Interviewer: The target is a putative gamma-glutamylcyclotransferase from Methanocella.

Target sequence: MSGISSDVFNVFVYGTLMDRARLNSLIKRIPEMHPAKVSGYRQFYDESVGYQNAERDEGSSIRGVLLSGITAQELRTLDHYEGIGEGLYRRVKVRAFTLDKKSWAEAFMYVKN

Starting minibinder: QEYLSEEEIKEFVREIKEQFREQTDPAIERAAKEGNEEAREGAIRAQKNYLENMESFEESALDFLERLARGELTPEELASVNN

Computed backbone of the complex, before any changes:
Amino acid sequence: MSGISSDVFNVFVYGTLMDRARLNSLIKRIPEMHPAKVSGYRQFYDESVGYQNAERDEGSSIRGVLLSGITAQELRTLDHYEGIGEGLYRRVKVRAFTLDKKSWAEAFMYVKN
Amino acid sequence: QEYLSEEEIKEFVREIKEQFREQTDPAIERAAKEGNEEAREGAIRAQKNYLENMESFEESALDFLERLARGELTPEELASVNN
Repeated sequence: MSGISSDVFNVFVYGTLMDRARLNSLIKRIPEMHPAKVSGYRQFYDESVGYQNAERDEGSSIRGVLLSGITAQELRTLDHYEGIGEGLYRRVKVRAFTLDKKSWAEAFMYVKN
Repeated sequence: QEYLSEEEIKEFVREIKEQFREQTDPAIERAAKEGNEEAREGAIRAQKNYLENMESFEESALDFLERLARGELTPEELASVNN
């Protein structure tokens, strides 16, 4: 059982946040990264924002990276980068399967509003 | 605990890159047909940046695998492996 101030989170990313240099510039470290898959969604290039996006699509999956051990402060930084405050993206909860650890993890994923 | 092999990592990255090209090539083509140069250049830049990000991810994943095999993981990485 975790407390709010001590909680760490998993974030599944499939776009620009997969870039180590970008992660380091945003949160000042390179977090633990695991190749992973999320089922029930499809990835697409969204011309309206010029970035990758995701939408629910049974029978589809997204290949990407699970970022583990993300702190609440780091999560807020990533939210800002994804434009949560401007309503551009929202966080959804997903189950990601880590391909290297062969295990499931709950994670946040950013999808376009 | 099992990890992706070098071959599996390369295939994972190859599949991601292929899927992204399948999504962005039509957008580039559509923008060209519509005479929308800004959209065309944006889609080309997005594709290039994404493919470069995947190559960087691949390099790091292969480096991790090599260091794991040589017993050279950092204490932080060792903690995550034994978790």

Designer: Every structure and outcome here is a prediction, with no binding measurements behind it.

Interviewer: What does Q23→Y do in the binder's first helix?

Designer: Predicted binding is essentially unchanged, so glutamine stays. Tyrosine gives up a hydrogen bond to the backbone of target Q43 but lies against Q43 and F44, perhaps an even trade.

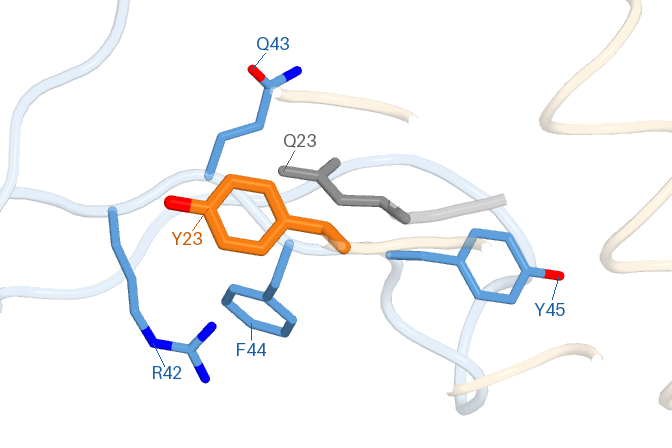
Q23→Y beside target Q43, F44 and Y45, with the old side chain gray, the new one orange and target residues blue. Only one of the repeated predictions is pictured each time, with dashes for its possible hydrogen bonds; the text counts only contacts that most of the models share.

Interviewer: And Y50→F, in the second helix?

Designer: It ties with the start by the score and is not kept. Removing the hydroxyl costs hydrogen bonds to the target's Y14 backbone and Q43, while the ring still touches Q52. New bonds from binder Q1 and S80 may compensate.

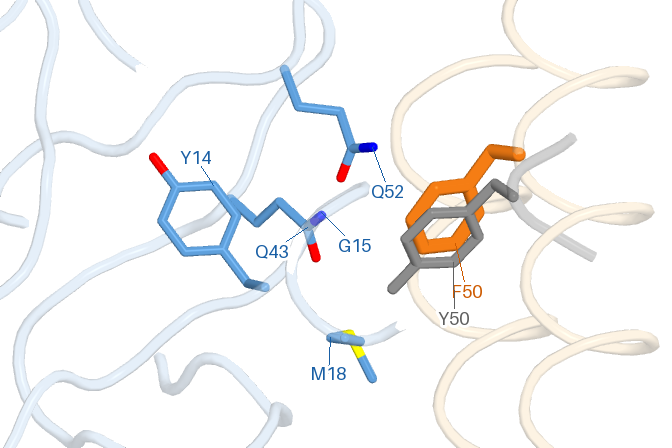
Y50→F with target Y14, Q43 and Q52.

Interviewer: What about Y50→E?

Designer: The model again sees little difference, and tyrosine stays. Glutamate loses the same bonds but forms one to target Q52, as does binder Q23. The ring appears dispensable.

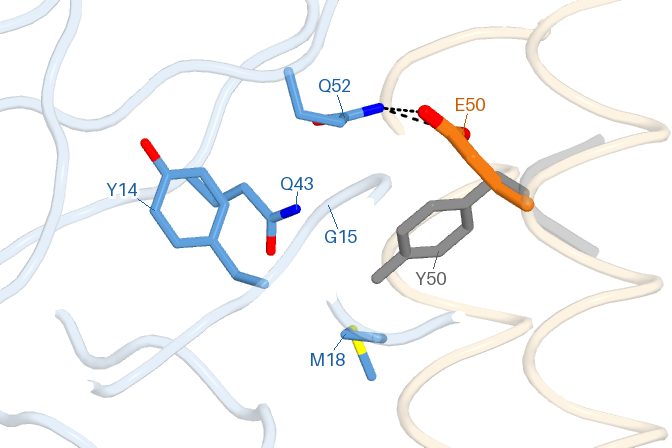
Y50→E with target Y14, Q43 and Q52.

Interviewer: How does Q19→I fare?

Designer: It is computed to be neutral and is dropped. This first-helix glutamine only grazes target S61 and R63, and isoleucine is similarly distant from Q43 and R63, so its hydrophobic surface finds little use.

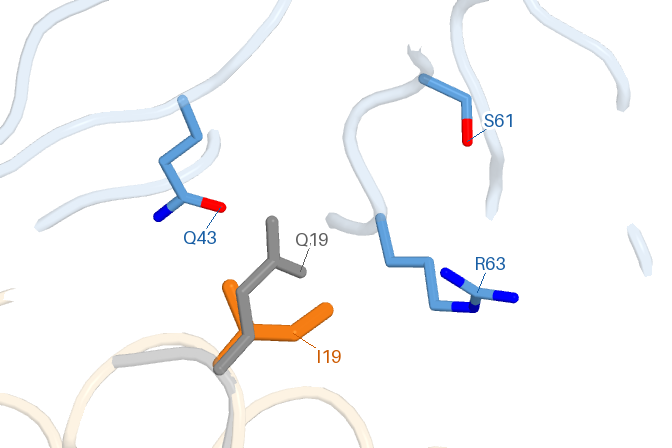
Q19→I near target Q43, S61 and R63.

Interviewer: What happens with L4→F?

Designer: That is a predicted loss, so leucine remains. From the binder's opening loop, leucine nestles against target P35, L99 and D100, whereas the model cannot place phenylalanine reliably. The rigid ring may not fit there.

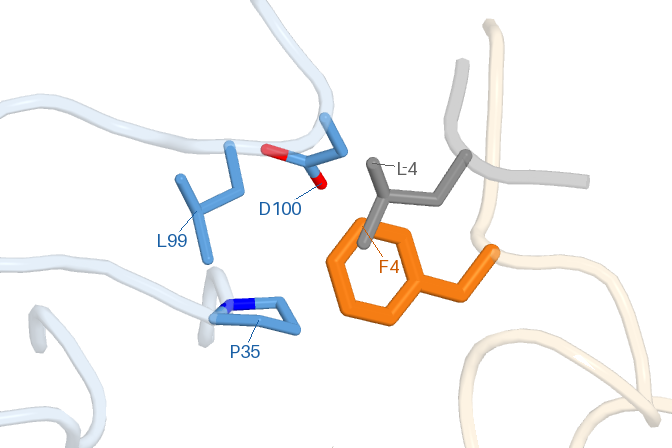
L4→F among target P35, L99 and D100.

Interviewer: And G42→R?

Designer: It is predicted to improve binding and becomes the running best. Glycine, in the second helix, hardly reaches target Y45. Arginine hydrogen-bonds to the backbone of target E47 and rests against G50, so its length probably brings unused surface into play.

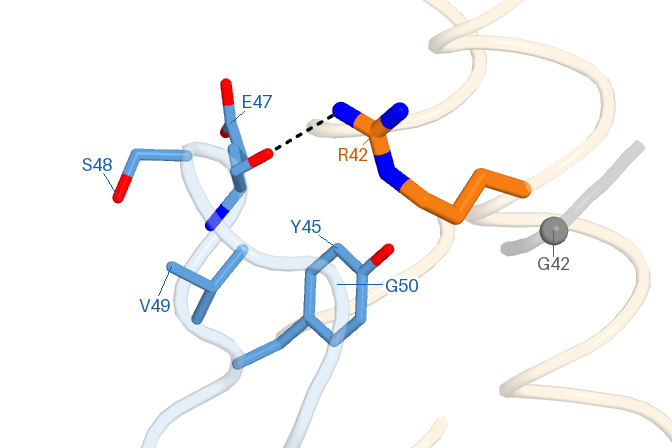
G42→R with target Y45, E47 and G50.

Interviewer: What does E2→L add to that?

Designer: Nothing appreciable by the score, so it is set aside. Glutamate in this loop skims target D100, and leucine merely skims D100 and K101. Small gains and losses elsewhere seem to cancel.

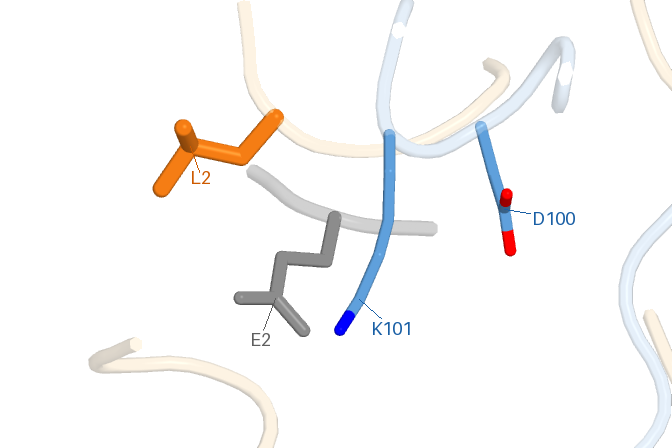
E2→L near target D100 and K101.

Interviewer: And E2→R?

Designer: Predicted binding holds level, and glutamate stays. Arginine brings its positive charge near that of target K102, while binder S60 gains a hydrogen bond to target R20. Position 2 seems too peripheral to matter much.

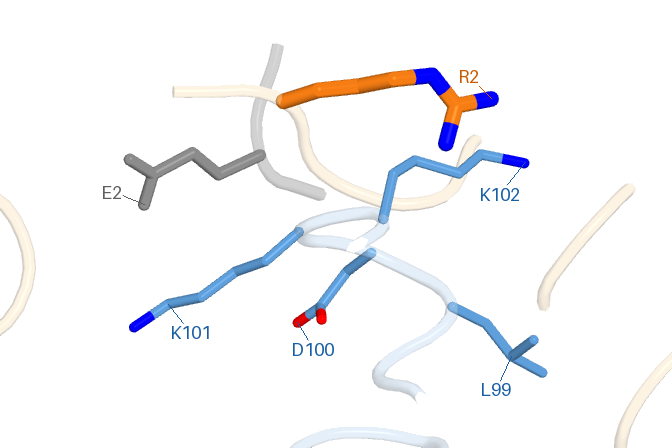
E2→R near target D100 and K102.

Interviewer: What comes of I16→E?

Designer: A large predicted loss, so it is discarded. This first-helix isoleucine lies against target R63, and glutamate has no dependable modelled position. Although opposite charges could pair, the spot probably needs a nonpolar group against the arginine's hydrocarbon stretch.

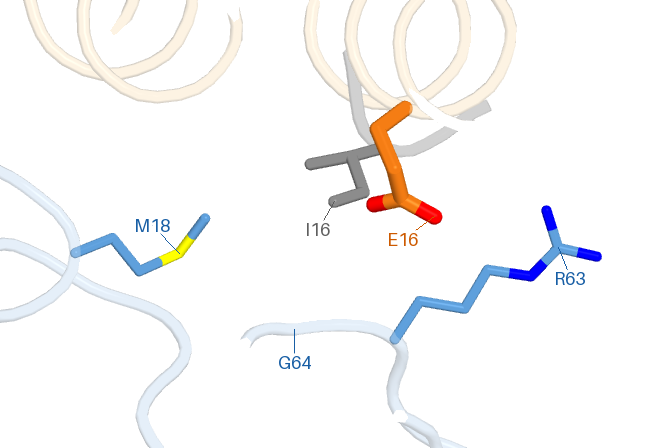
I16→E with target M18, R63 and G64.

Interviewer: How about A43→L?

Designer: The design is less likely to bind, by the model, and alanine stays. Both side chains meet target Y45 from the second helix. With leucine, however, binder Q23 and A27 lose contacts with Y45, and binder R42 loses its bond to target E47. The extra bulk may push the surfaces apart.

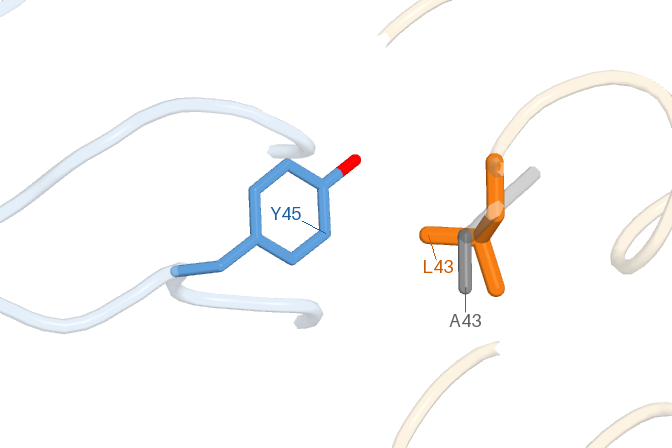
A43→L beside target Y45.

Interviewer: What about Q23→I?

Designer: It is superior by the score and joins R42 in the running best. Glutamine here hydrogen-bonds to the backbone of target Q43 and Y45; isoleucine instead fits against Q43, F44 and Y45. A compact hydrophobic group seems to suit this strand, though new bonds from binder Q19 and S60 may contribute.

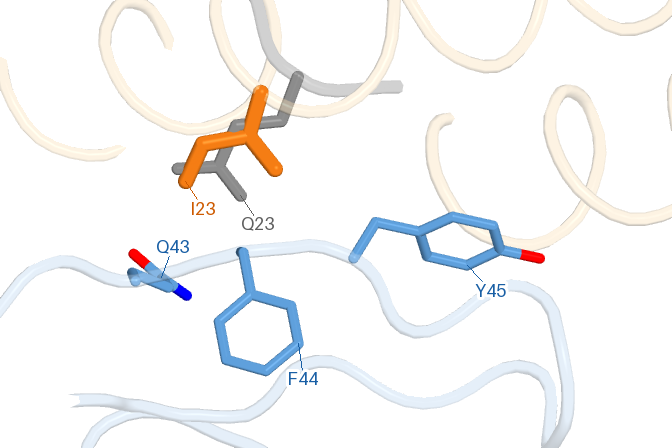
Q23→I with target Q43, F44 and Y45.

Interviewer: And next door, T24→W?

Designer: It is computed to be strongly unfavorable, so threonine remains. Tryptophan keeps the contact with target Y45 and also reaches Q52, but binder A27 and R42 lose their contacts with target E47. The large ring probably displaces its neighbors.

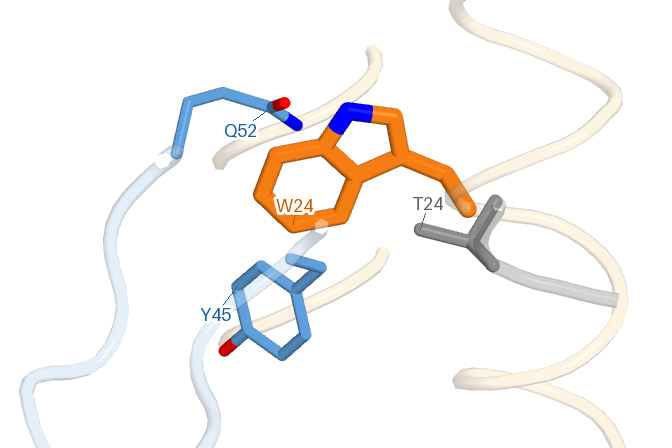
T24→W with target Y45 and Q52.

Interviewer: How does Y50→F behave on this running best?

Designer: It makes no real predicted difference and is not adopted. Phenylalanine exchanges tyrosine's hydrogen bonds and its contact with target Q52 for contact with target G15 and M18, apparently an equivalent arrangement.

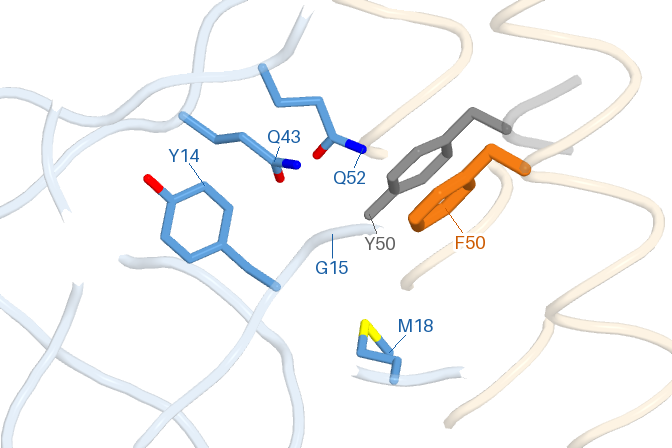
Y50→F with target Y14, G15, M18, Q43 and Q52.

Interviewer: And Y50→L?

Designer: Another tie by the score, leaving tyrosine in place. Leucine cannot make the hydroxyl's bonds but touches target G15 and Q52. Surrounding contacts rearrange, which may explain this position's tolerance.

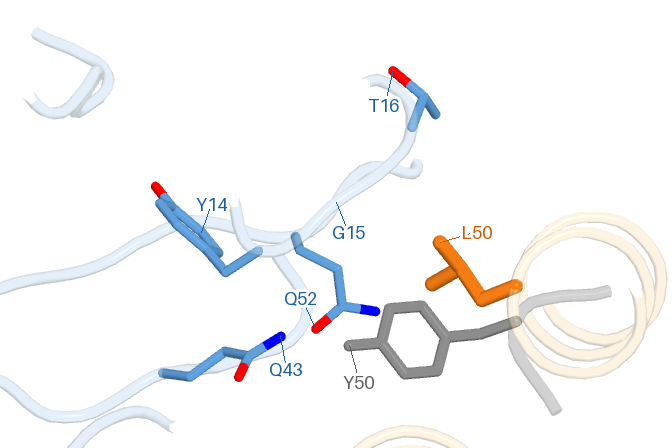
Y50→L with target G15, Q43 and Q52.

Interviewer: What does Q19→D do?

Designer: It gives a predicted gain and is carried forward. Glutamine's hydrogen bond to the backbone of target S61 gives way to a salt bridge with target R63. Since isoleucine was neutral here, on the starting design, the complementary charge is the likely benefit.

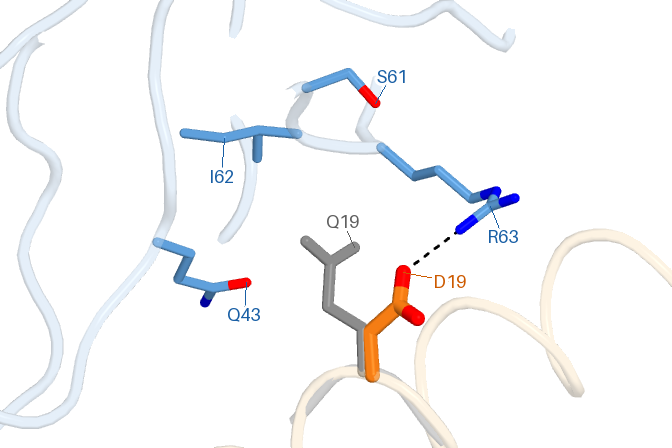
Q19→D with target S61 and R63.

Interviewer: And F64→Y?

Designer: It is predicted to impair binding, so phenylalanine stays. That second-helix ring leans on target R20, whereas tyrosine holds no stable contact with the target. Binder Y50 also loses touch with target Q43 and Q52. The added hydroxyl may unsettle the helix's fit.

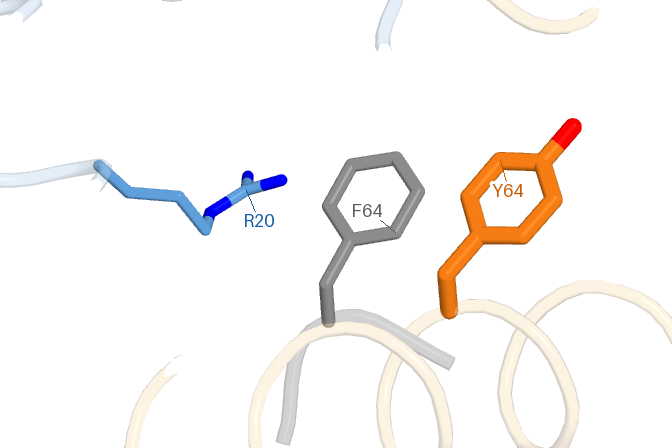
F64→Y beside target R20.

Interviewer: What about N83→H, at the binder's C-terminus?

Designer: It is computed to be neutral and is left out. Both side chains only brush target E32, so little is at stake.

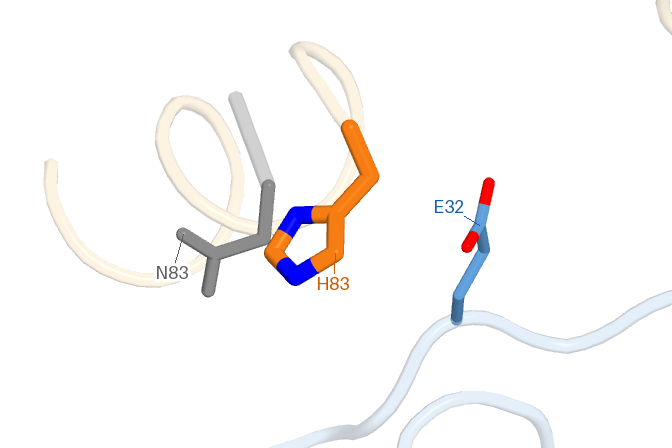
N83→H near target E32.

Interviewer: How does I23→F fare?

Designer: It is far inferior by the score, and isoleucine stays. Both touch target Q43 and F44, but binder F20 loses its contact with Q43. Crowding is possible, yet tyrosine matched glutamine here in the starting design, so the contacts don't explain so large a drop.

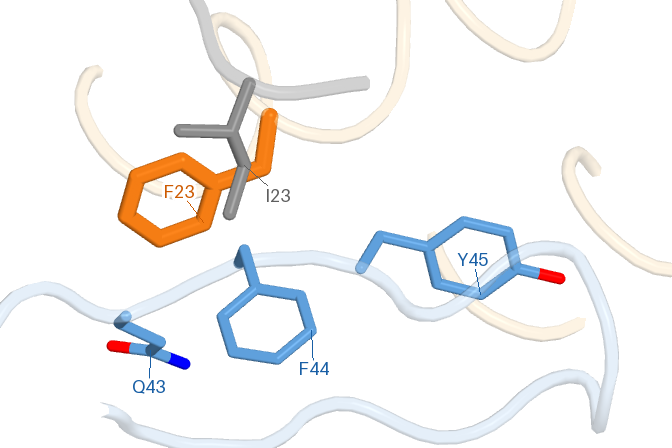
I23→F with target Q43, F44 and Y45.

Interviewer: And S56→R?

Designer: This design is more likely to bind, by the model, and becomes the running best. Serine, in the second helix, scarcely reaches the target's D19. Arginine forms a salt bridge with that loop aspartate, probably because it has both the reach and the opposite charge.

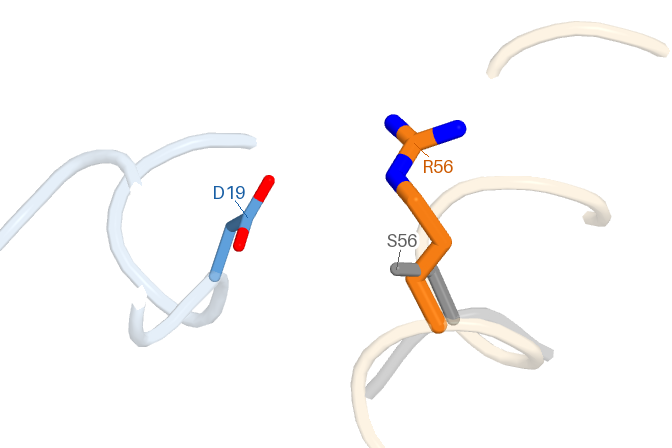
S56→R beside target D19.

Interviewer: Which design is best overall?

Designer: The one carrying Q19→D + Q23→I + G42→R + S56→R. It is far superior to the start by the score, and its interface is modelled with confidence.

Final sequence: QEYLSEEEIKEFVREIKEDFREITDPAIERAAKEGNEEARERAIRAQKNYLENMERFEESALDFLERLARGELTPEELASVNN

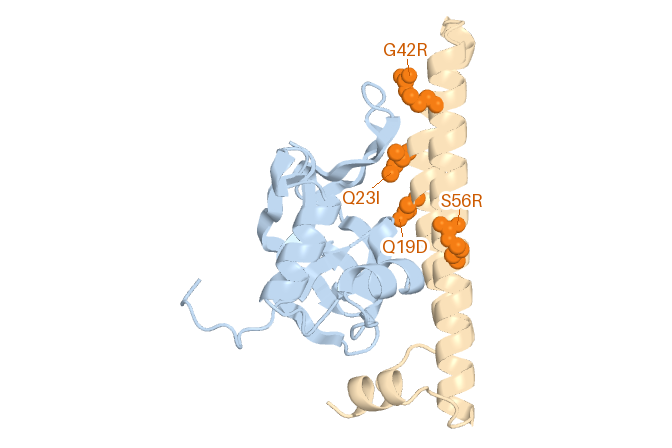
The final complex, with the target pale blue, the binder pale orange and side chains that differ from the start as orange spheres.

Interviewer: What does this target want from a binder?

Designer: The predictions favor close-fitting nonpolar contacts supported by well-placed charges. The binder supplies L4 against target P35 and L99, I16 against R63, a compact hydrophobic I23 against Q43 and F44, and F64 near R20. Around target Y45, small residues are favored at binder positions 24 and 43. Binder F12, F20, M54 and F57 add nonpolar contact, and E15 and R30 form salt bridges, though no mutation tests them.

The predicted gains from charged residues come where the original side chain made little contact or lacked a matching charge: binder D19 pairs with target R63, binder R56 with target D19, and binder R42 reaches the backbone of target E47. Binder positions 2, 50 and 83 tolerate the substitutions tried. The model disfavors added bulk at 4, 24 and 43, phenylalanine replacing I23, a negative charge at 16 and a hydroxyl on F64.